Reading antibody changes against an archaeal PRC-barrel protein

The target is a PRC-barrel domain-containing protein from Archaea, possibly one domain of it: MVKLILARQLAGRKLITNDGEEIGRLVDILINEKNGKLETLVVEPNPDNLTMRKMKKEEGLVYIPYTAILAASDYVIVDKKSFM

The starting binder is an antibody Fv with heavy (HC) and light (LC) chains: VH: EVQLQESGPSLVKPSQTLSLTCSVTGDSDSNDEWSWIRKFPGNKLEYMGYINDEDNTYYHPSLKSRISITRDTSKNQYYLQLNSVTTEDTATYYCASNSNFVWGAGTTVTVSS VL: DIVLTQSPATLSVTPGDSVSLSCRASQSVSIRLHWYQQKSHESPRLLIKYASQSVSGIPSRFSGSGSGTDFTLSINSVETEDFGMYFCQQRRNHQSTFGGGTKLEIK

A model of the two together, with the target as the first chain:
């Protein structure tokens, strides 16, 4: 279950996978305007992370599902399987 | 590290087509996007457009009718064509990597009869 | 188009002064705002990305803040090599715009 956290509080935080890879930083969270649900994390990719180098980029950014979030504190922990 | 260098003519006559080449070396290319930016006299910057890794292009609305950005991935080169130039197209032209925020050295093009 | 308005247009300072440069967007760009320095006859150099994130190789006296529409580049204790032009850039919806620039010059 993903805990509700204000999107502005998460901007700029590092994203770390459940197996410890630093994949980037959170830039934005997109919502579905029809139902208000958080849908997508907009991530500045870590240029040294091999997985993120292979991900499709749009304007230099990588888009992964909001549901990939496992936990959020000083870091945003994401499930690697949810976006590979 | 990625490195970019622009090349092409420094003088173009009005109504002609401006053609520039961006040559990319170093750790580059996979899924990056490559943009063209120009700086007018007076230090105003204009983002002209970019090409992505699927050959999709996105252009500044004011340039759409006369701009073309293309690439040759075998040469790691990216090309700008700007048709029907006028003296208002006099500028320094840069190519840049969207993912790495790295700019080329720039090439100054004067449009004069 | 998202318009970026930089102020002041010119900022005259003595080395050692601390300064702030403003960039204001006509609509929200979240944190998708980047700061560049450009000295005469050089290409732009990235100073700060995504509003406040540091860039490798850039002195720590440069910092950025803001989100949404109001952004600030701060330079603590300006050094002589810092004089030149400063631009903000945003990229959204396959478009990008730049501010008109702030010239930082010696008093």
């Amino acid at each position: 279950m993903v805990k509700l956290i204000l999107a502005r509080q998460l901007a700029g935080r590092k994203l770390i996978t459940n197996d410890g890879e630093e994949i980037g930083r959170l830039v934005d969270i997109l919502i579905n305007e029809k139902n208000g649900k958080l849908e997508t994390l907009v991530v500045e990719p870590n240029p040294d992370n091999l997985t993120m180098r292979k991900m499709k980029k749009e304007e230099g950014l990588v888009y992964i599902p909001y549901t990939a979030i496992l936990a959020a504190s000083d870091y945003v922990i994401v499930d690697k399987k949810s976006f590979m | 590290e990625v490195q970019l260098q622009e090349s092409g003519p420094s003088l173009v006559k009005p109504s002609q087509t401006l053609s520039l080449t961006c040559s990319v070396t170093g750790d580059s290319d996979s899924n990056d996007e490559w943009s063209w930016i120009r700086k007018f006299p007076g230090n105003k910057l204009e983002y002209m457009g970019y090409i992505n890794d699927e050959d999709n292009t996105y252009y500044h609305p004011s340039l759409k009718s006369r701009i073309s950005i293309t690439r040759d991935t075998s040469k790691n080169q990216y090309y700008l064509q700007l048709n029907s130039v006028t003296t208002e197209d006099t500028a320094t032209y840069y190519c840049a990597s969207n993912s790495n925020f790295v700019w080329g050295a720039g090439t100054t093009v004067t449009v004069s009869s | 188009d998202i318009v970026l308005t930089q102020s002041p247009a010119t900022l005259s300072v003595t080395p050692g002064d601390s300064v702030s440069l403003s960039c204001r967007a006509s609509q929200s760009v979240s944190i998708r705002l980047h700061w560049y320095q450009q000295k005469s006859h050089e290409s732009p150099r990235l100073l700060i990305k995504y509003a406040s994130q540091s860039v490798s190789g850039i002195p720590s006296r440069f910092s950025g803040s803001g989100s949404g529409t109001d952004f600030t580049l701060s330079i603590n204790s300006v050094e002589t090599e810092d004089f030149g032009m400063y631009f903000c850039q945003q990229r959204r919806n396959h478009q990008s715009t730049f501010g008109g620039g702030t010239k930082l010059e010696i008093k």

The target site spans strand residues G12, R25, V27, D28, L30, V42, E44, P45 and Y63, helical R53 and K54, and loop residues A11, P47 and M55 through L61. Numbering is sequential along each chain and follows no antibody scheme. All structures and binding effects here are model predictions, and experiments might show something different.

Each step is compared with the reference, the best design so far. The first reference is the starting Fv, which the model cannot place on the target with confidence.

Step 1 makes LC Y50E in CDR-L2, and predicted binding is reduced. An aromatic ring gives way to a smaller, negatively charged side chain. Neither version has a reliable placement, so contacts cannot explain the difference.

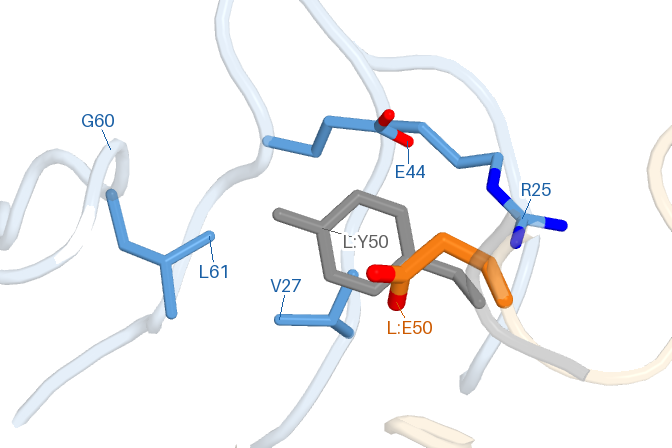
LC Y50E near target R25, V27, E44 and L61, with the old side chain gray, the new one orange and target residues blue. Only one of the repeated predictions is pictured each time, with dashes for its possible hydrogen bonds; the discussion ignores those that don't recur across predictions.

In step 2, LC Q53R, also in CDR-L2, is predicted to improve binding. The Fv now settles into a defined position, where the arginine forms a salt bridge with target E44 and lies against target R25. Pairing with the glutamate probably outweighs the repulsion between the arginines. This design becomes the reference.

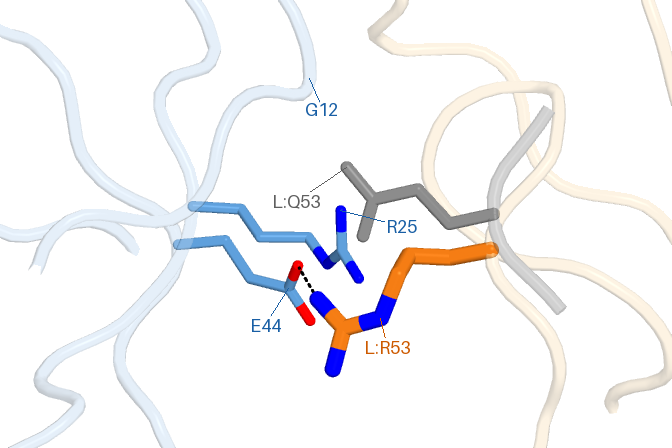
LC Q53R with target G12, R25 and E44.

Step 3 combines HC E33N/LC R32T, and computed binding goes down sharply. In the reference, HC E33 of CDR-H1 rests against target E58 and E59 and hydrogen-bonds to the backbone of target E59 and G60. LC R32 of CDR-L1 contacts target V27 and forms a salt bridge with target D28. With both side chains shortened and neutral, the placement becomes uncertain, and either change could be responsible.

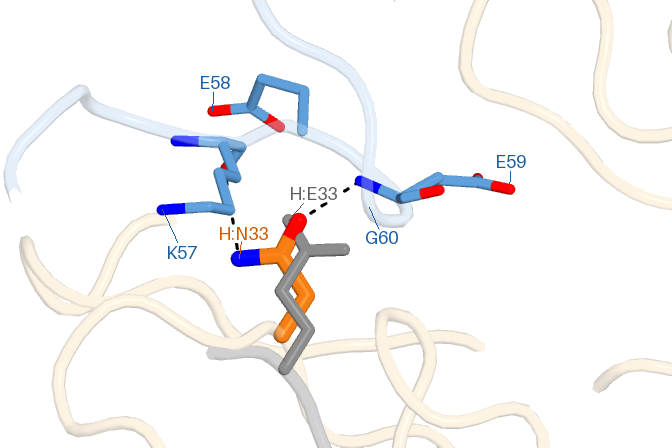
HC E33N with target K57, E58, E59 and G60.

With HC S99G in CDR-H3, step 4 reduces predicted binding. The serine only grazes target K57 and G60, yet the glycine variant has no dependable position. Glycine gives a backbone extra freedom, so a looser loop may matter more than the lost contact.

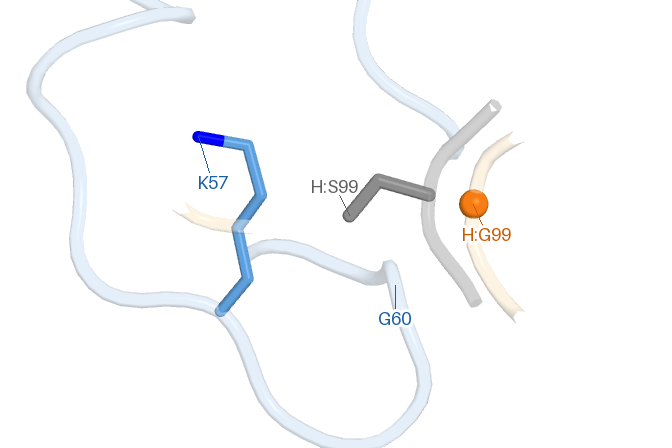
HC S99G with target K57 and G60.

Step 5, LC N93D in CDR-L3, is predicted to impair binding. The asparagine hydrogen-bonds to target E59 through its own backbone, and the variant cannot be placed reliably. Aspartate has almost the same shape, which suggests that the trouble is its negative charge near the glutamate.

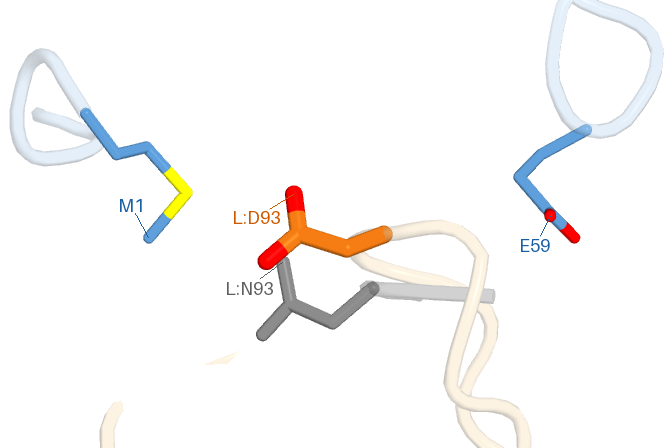
LC N93D with target M1 and E59.

Step 6 tries HC D29N in CDR-H1, and predicted binding is essentially unchanged. The salt bridge to target R53 gives way to glancing contact with target R53 and K57. Elsewhere, HC N31 loses a hydrogen bond to the target M55 backbone, and HC D53 loses its salt bridge to target K56. Meanwhile, HC E54 settles against that lysine and the LC R92 backbone bonds to target E59. These shifts may offset one another, and the reference stays as it is.

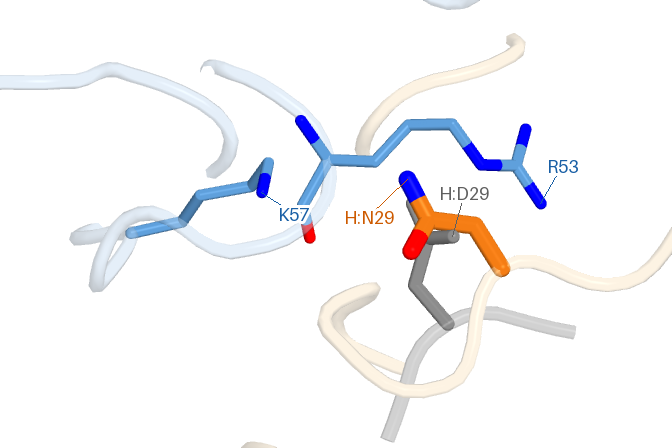
HC D29N with target R53 and K57.

Step 7 pairs HC E33D/LC R32Y, and predicted binding is greatly reduced. The model can no longer say where the Fv sits. Aspartate keeps the charge of HC E33 but has less reach toward the target E59 and G60 backbone, while tyrosine cannot replace the salt bridge from LC R32 to target D28. This step cannot separate the two effects.

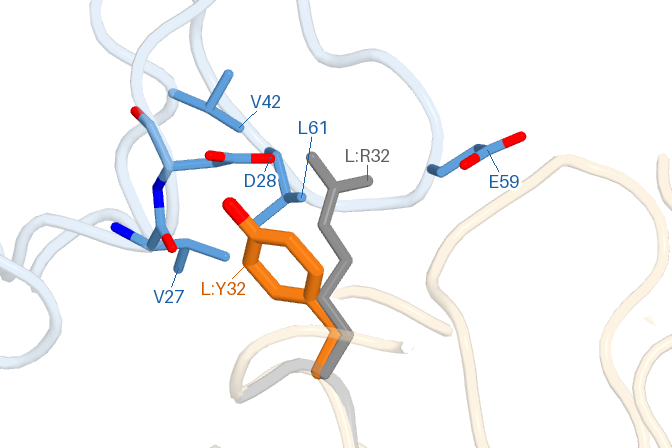
LC R32Y, laid onto the earlier design's pose, with target V27, D28, V42, E59 and L61.

Computed binding also goes down steeply with LC Y50K/N93H in step 8. In the reference, LC Y50 lies against target V27, E44 and L61, and the LC N93 backbone bonds to target E59. The variant has no trustworthy placement. A flexible lysine is plausibly a poor substitute for a flat ring against valine and leucine, though the histidine may share the blame.

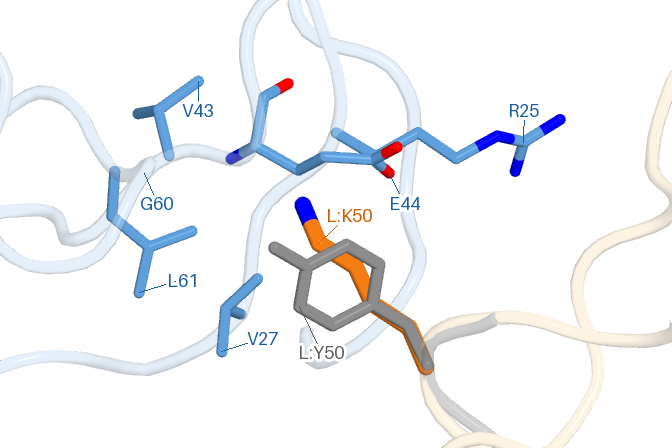
LC Y50K, laid onto the earlier design's pose, with target R25, V27, E44 and L61.

Step 9 makes HC D53S in CDR-H2, and predicted binding is greatly improved. The aspartate's salt bridge with target K56 disappears, and the serine hardly reaches the lysine. In CDR-H1, however, HC D29, N31 and E33 gain close contact with target R53, M55 and K57, respectively, although HC N31 loses its bond to the target M55 backbone. A small neutral residue may let the neighboring loop seat better, a gain that could be worth more than a salt bridge. The new reference carries LC Q53R/HC D53S.

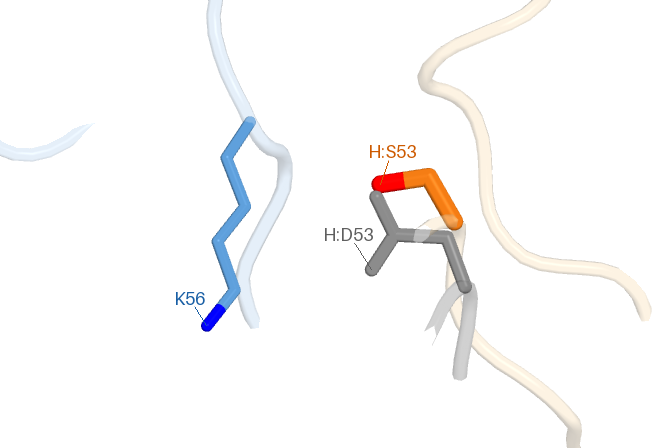
HC D53S with target K56.

In step 10, HC D29Y lowers computed binding. The aspartate now lies against target R53 and forms a salt bridge with target K57, and tyrosine keeps only the first of these. HC N31 also loses a hydrogen bond to the target R53 backbone, and HC S99 loses its close fit to target G60. Since neutral asparagine is tolerated in step 6, albeit in an earlier reference, the ring's bulk may matter as well as the missing charge.

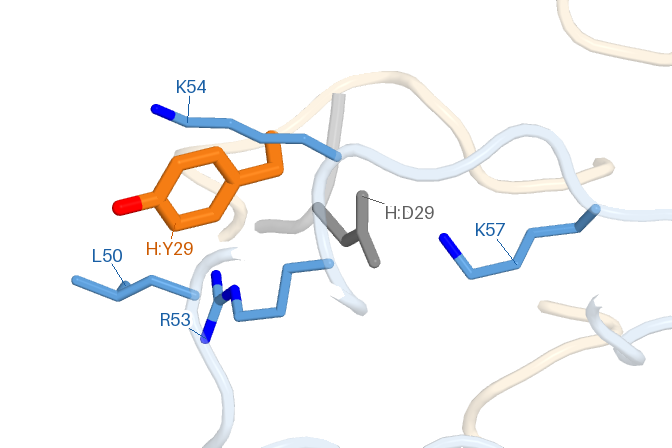
HC D29Y with target L50, R53, K54 and K57.

Step 11, LC R92K in CDR-L3, leaves predicted binding about the same. Both side chains are long and positive, and either residue only brushes target E59. The swap seems to disturb little, and the reference keeps its arginine.

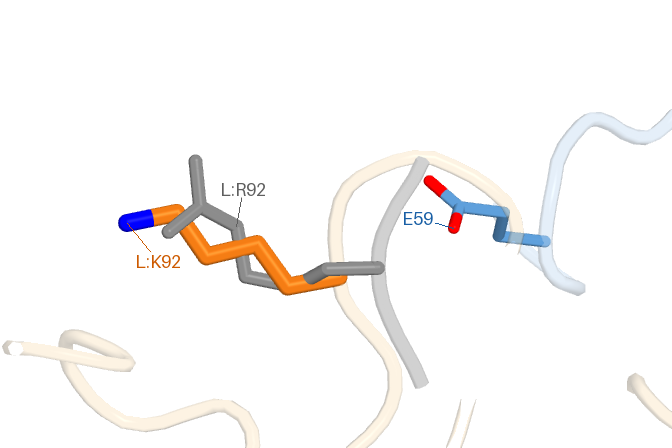
LC R92K with target E59.

Predicted binding is also effectively unchanged by LC I31T, the CDR-L1 change in step 12. Isoleucine sits against target V27, whereas the smaller, more polar threonine makes only light contact. This hydrophobic contact therefore appears to contribute little, and the change is not kept.

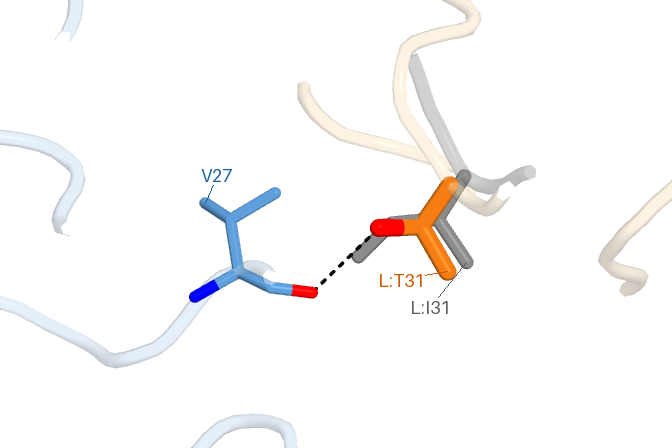
LC I31T with target V27.

Step 13 introduces LC R91A in CDR-L3, and computed binding goes down. The arginine donates a hydrogen bond to the target E59 backbone, which alanine's methyl group cannot do. LC H94 gains contact with target E59, but apparently does not make up for losing a long, positive donor beside this acidic loop.

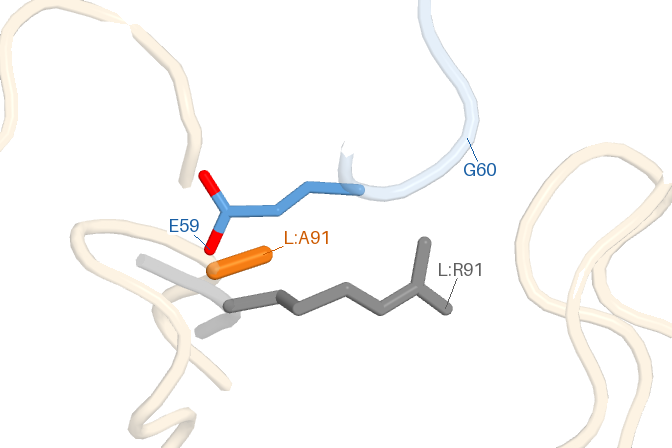
LC R91A with target E59 and G60.

Step 14 applies LC N93D to the current reference, and predicted binding is reduced. This time the variant's contacts can be read: the backbone hydrogen bond to target E59 is gone, leaving only a marginal touch. HC Y50 gains packing and a hydrogen bond with that glutamate, while HC E33 comes close to its like charge. Together with step 5, this suggests that added negative charge at LC 93 suits the site poorly.

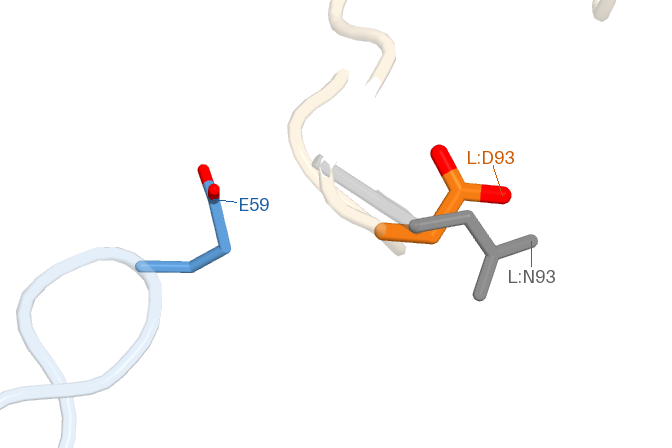
LC N93D with target E59.

LC R32L, in step 15, is predicted to impair binding severely. In this reference the arginine rests against target L61. Leucine loses that contact and only skims target V27, and HC S99 loses its fit against target G60. With this change isolated, LC 32 becomes a likely contributor to the losses in steps 3 and 7. Threonine, tyrosine and leucine all lack arginine's flexible reach and its positive charge, which may suit a surface bordered by target D28 and E59.

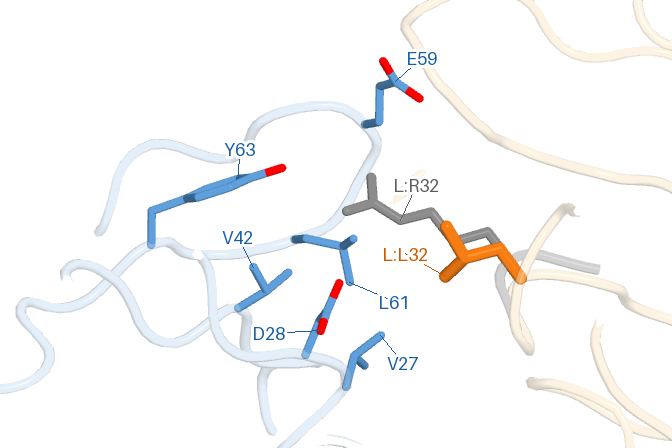
LC R32L with target V27, D28, E59, L61 and Y63.

Step 16 combines HC E33D/S99T, and computed binding goes up. Aspartate preserves the hydrogen bonds to the target E59 and G60 backbone and remains near the like charge of target E58, while its packing shifts from target K57 and E58 to E58 and E59. Threonine trades serine's close fit on target G60 for light contact with target P45, K57 and G60. HC Y50 now lies against both target glutamates and hydrogen-bonds to target E58, though LC N93 loses its backbone bond to target E59. The gain may come from this repacking, and neither change can be credited alone. Both enter the reference, and the result casts further suspicion on LC R32Y in step 7.

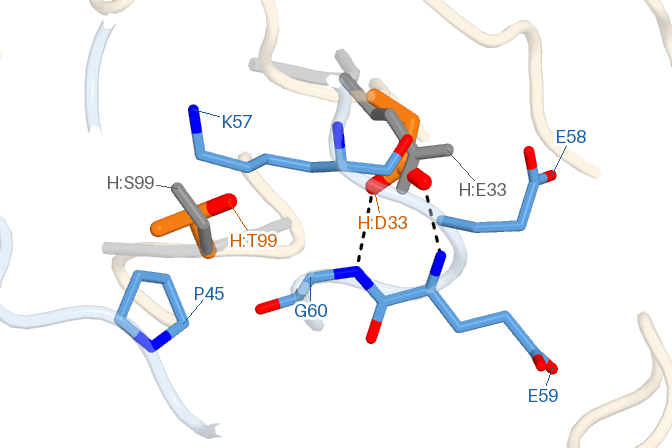
HC E33D/S99T with target P45, K57, E58, E59 and G60.

Step 17 tests HC D32Y/Y50T, in CDR-H1 and CDR-H2, and predicted binding is reduced. The new tyrosine makes firmer contact with target K57 than the aspartate does, but the threonine has no lasting contact to replace those of HC Y50 with target E58 and E59. HC S28 and D29 lose their hold on target R53, and HC D29 loses its salt bridge to target K57. In return, HC N98 contacts target E59, and LC R32 gains contact with target V27 and a salt bridge to target E59. The losses seem to dominate, but cannot be assigned to one change.

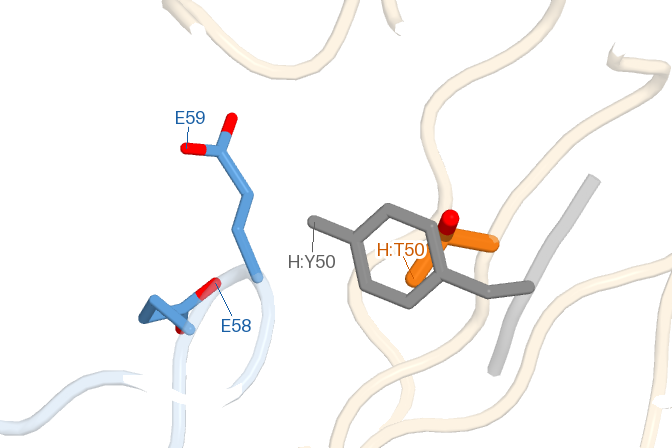
HC Y50T with target E58 and E59.

The best design overall is the reference from step 16, carrying HC E33D/D53S/S99T and LC Q53R. Its predicted binding is greatly improved over the start, and its interface is modelled with confidence.

Its sequences are: VH: EVQLQESGPSLVKPSQTLSLTCSVTGDSDSNDDWSWIRKFPGNKLEYMGYINSEDNTYYHPSLKSRISITRDTSKNQYYLQLNSVTTEDTATYYCASNTNFVWGAGTTVTVSS VL: DIVLTQSPATLSVTPGDSVSLSCRASQSVSIRLHWYQQKSHESPRLLIKYASRSVSGIPSRFSGSGSGTDFTLSINSVETEDFGMYFCQQRRNHQSTFGGGTKLEIK

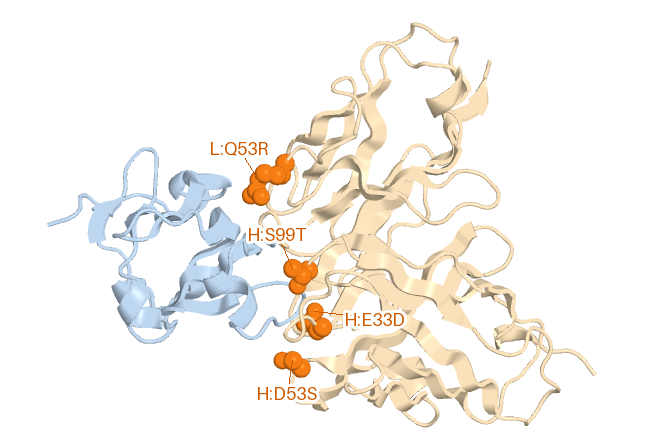
The whole final complex, with the target pale blue, the binder pale orange and side chains that differ from the start as orange spheres.

The predictions favor a binder that matches the changing chemistry along the target stretch from R53 to L61. At the basic end, acidic HC D27, D29 and E54 pair with target R53, K57 and K56, respectively, while HC N31 hydrogen-bonds to the target backbone. Not every salt bridge helps: HC 53 does much better with serine than aspartate, and HC 29 tolerates asparagine but fares worse with tyrosine.

Around target E58 to G60, the predictions favor hydrogen bonding. HC D33 engages the target backbone, HC Y50 and N52 bond to target E58, and the backbones of LC R92 and H94 meet target E59. Arginine is preferred to alanine at LC 91, and threonine at HC 99 works in company with HC D33.

Over target V27, E44 and L61, the favored arrangement is the ring of LC Y50 flanked by long, positive side chains, with LC R32 against target L61 and LC K49 and R53 paired with target E44. LC 31 and 92 have some room for variation. The predictions argue against replacing LC R32, putting an acid at LC 50 or 93, or using glycine at HC 99, and, less directly, against removing the HC Y50 ring.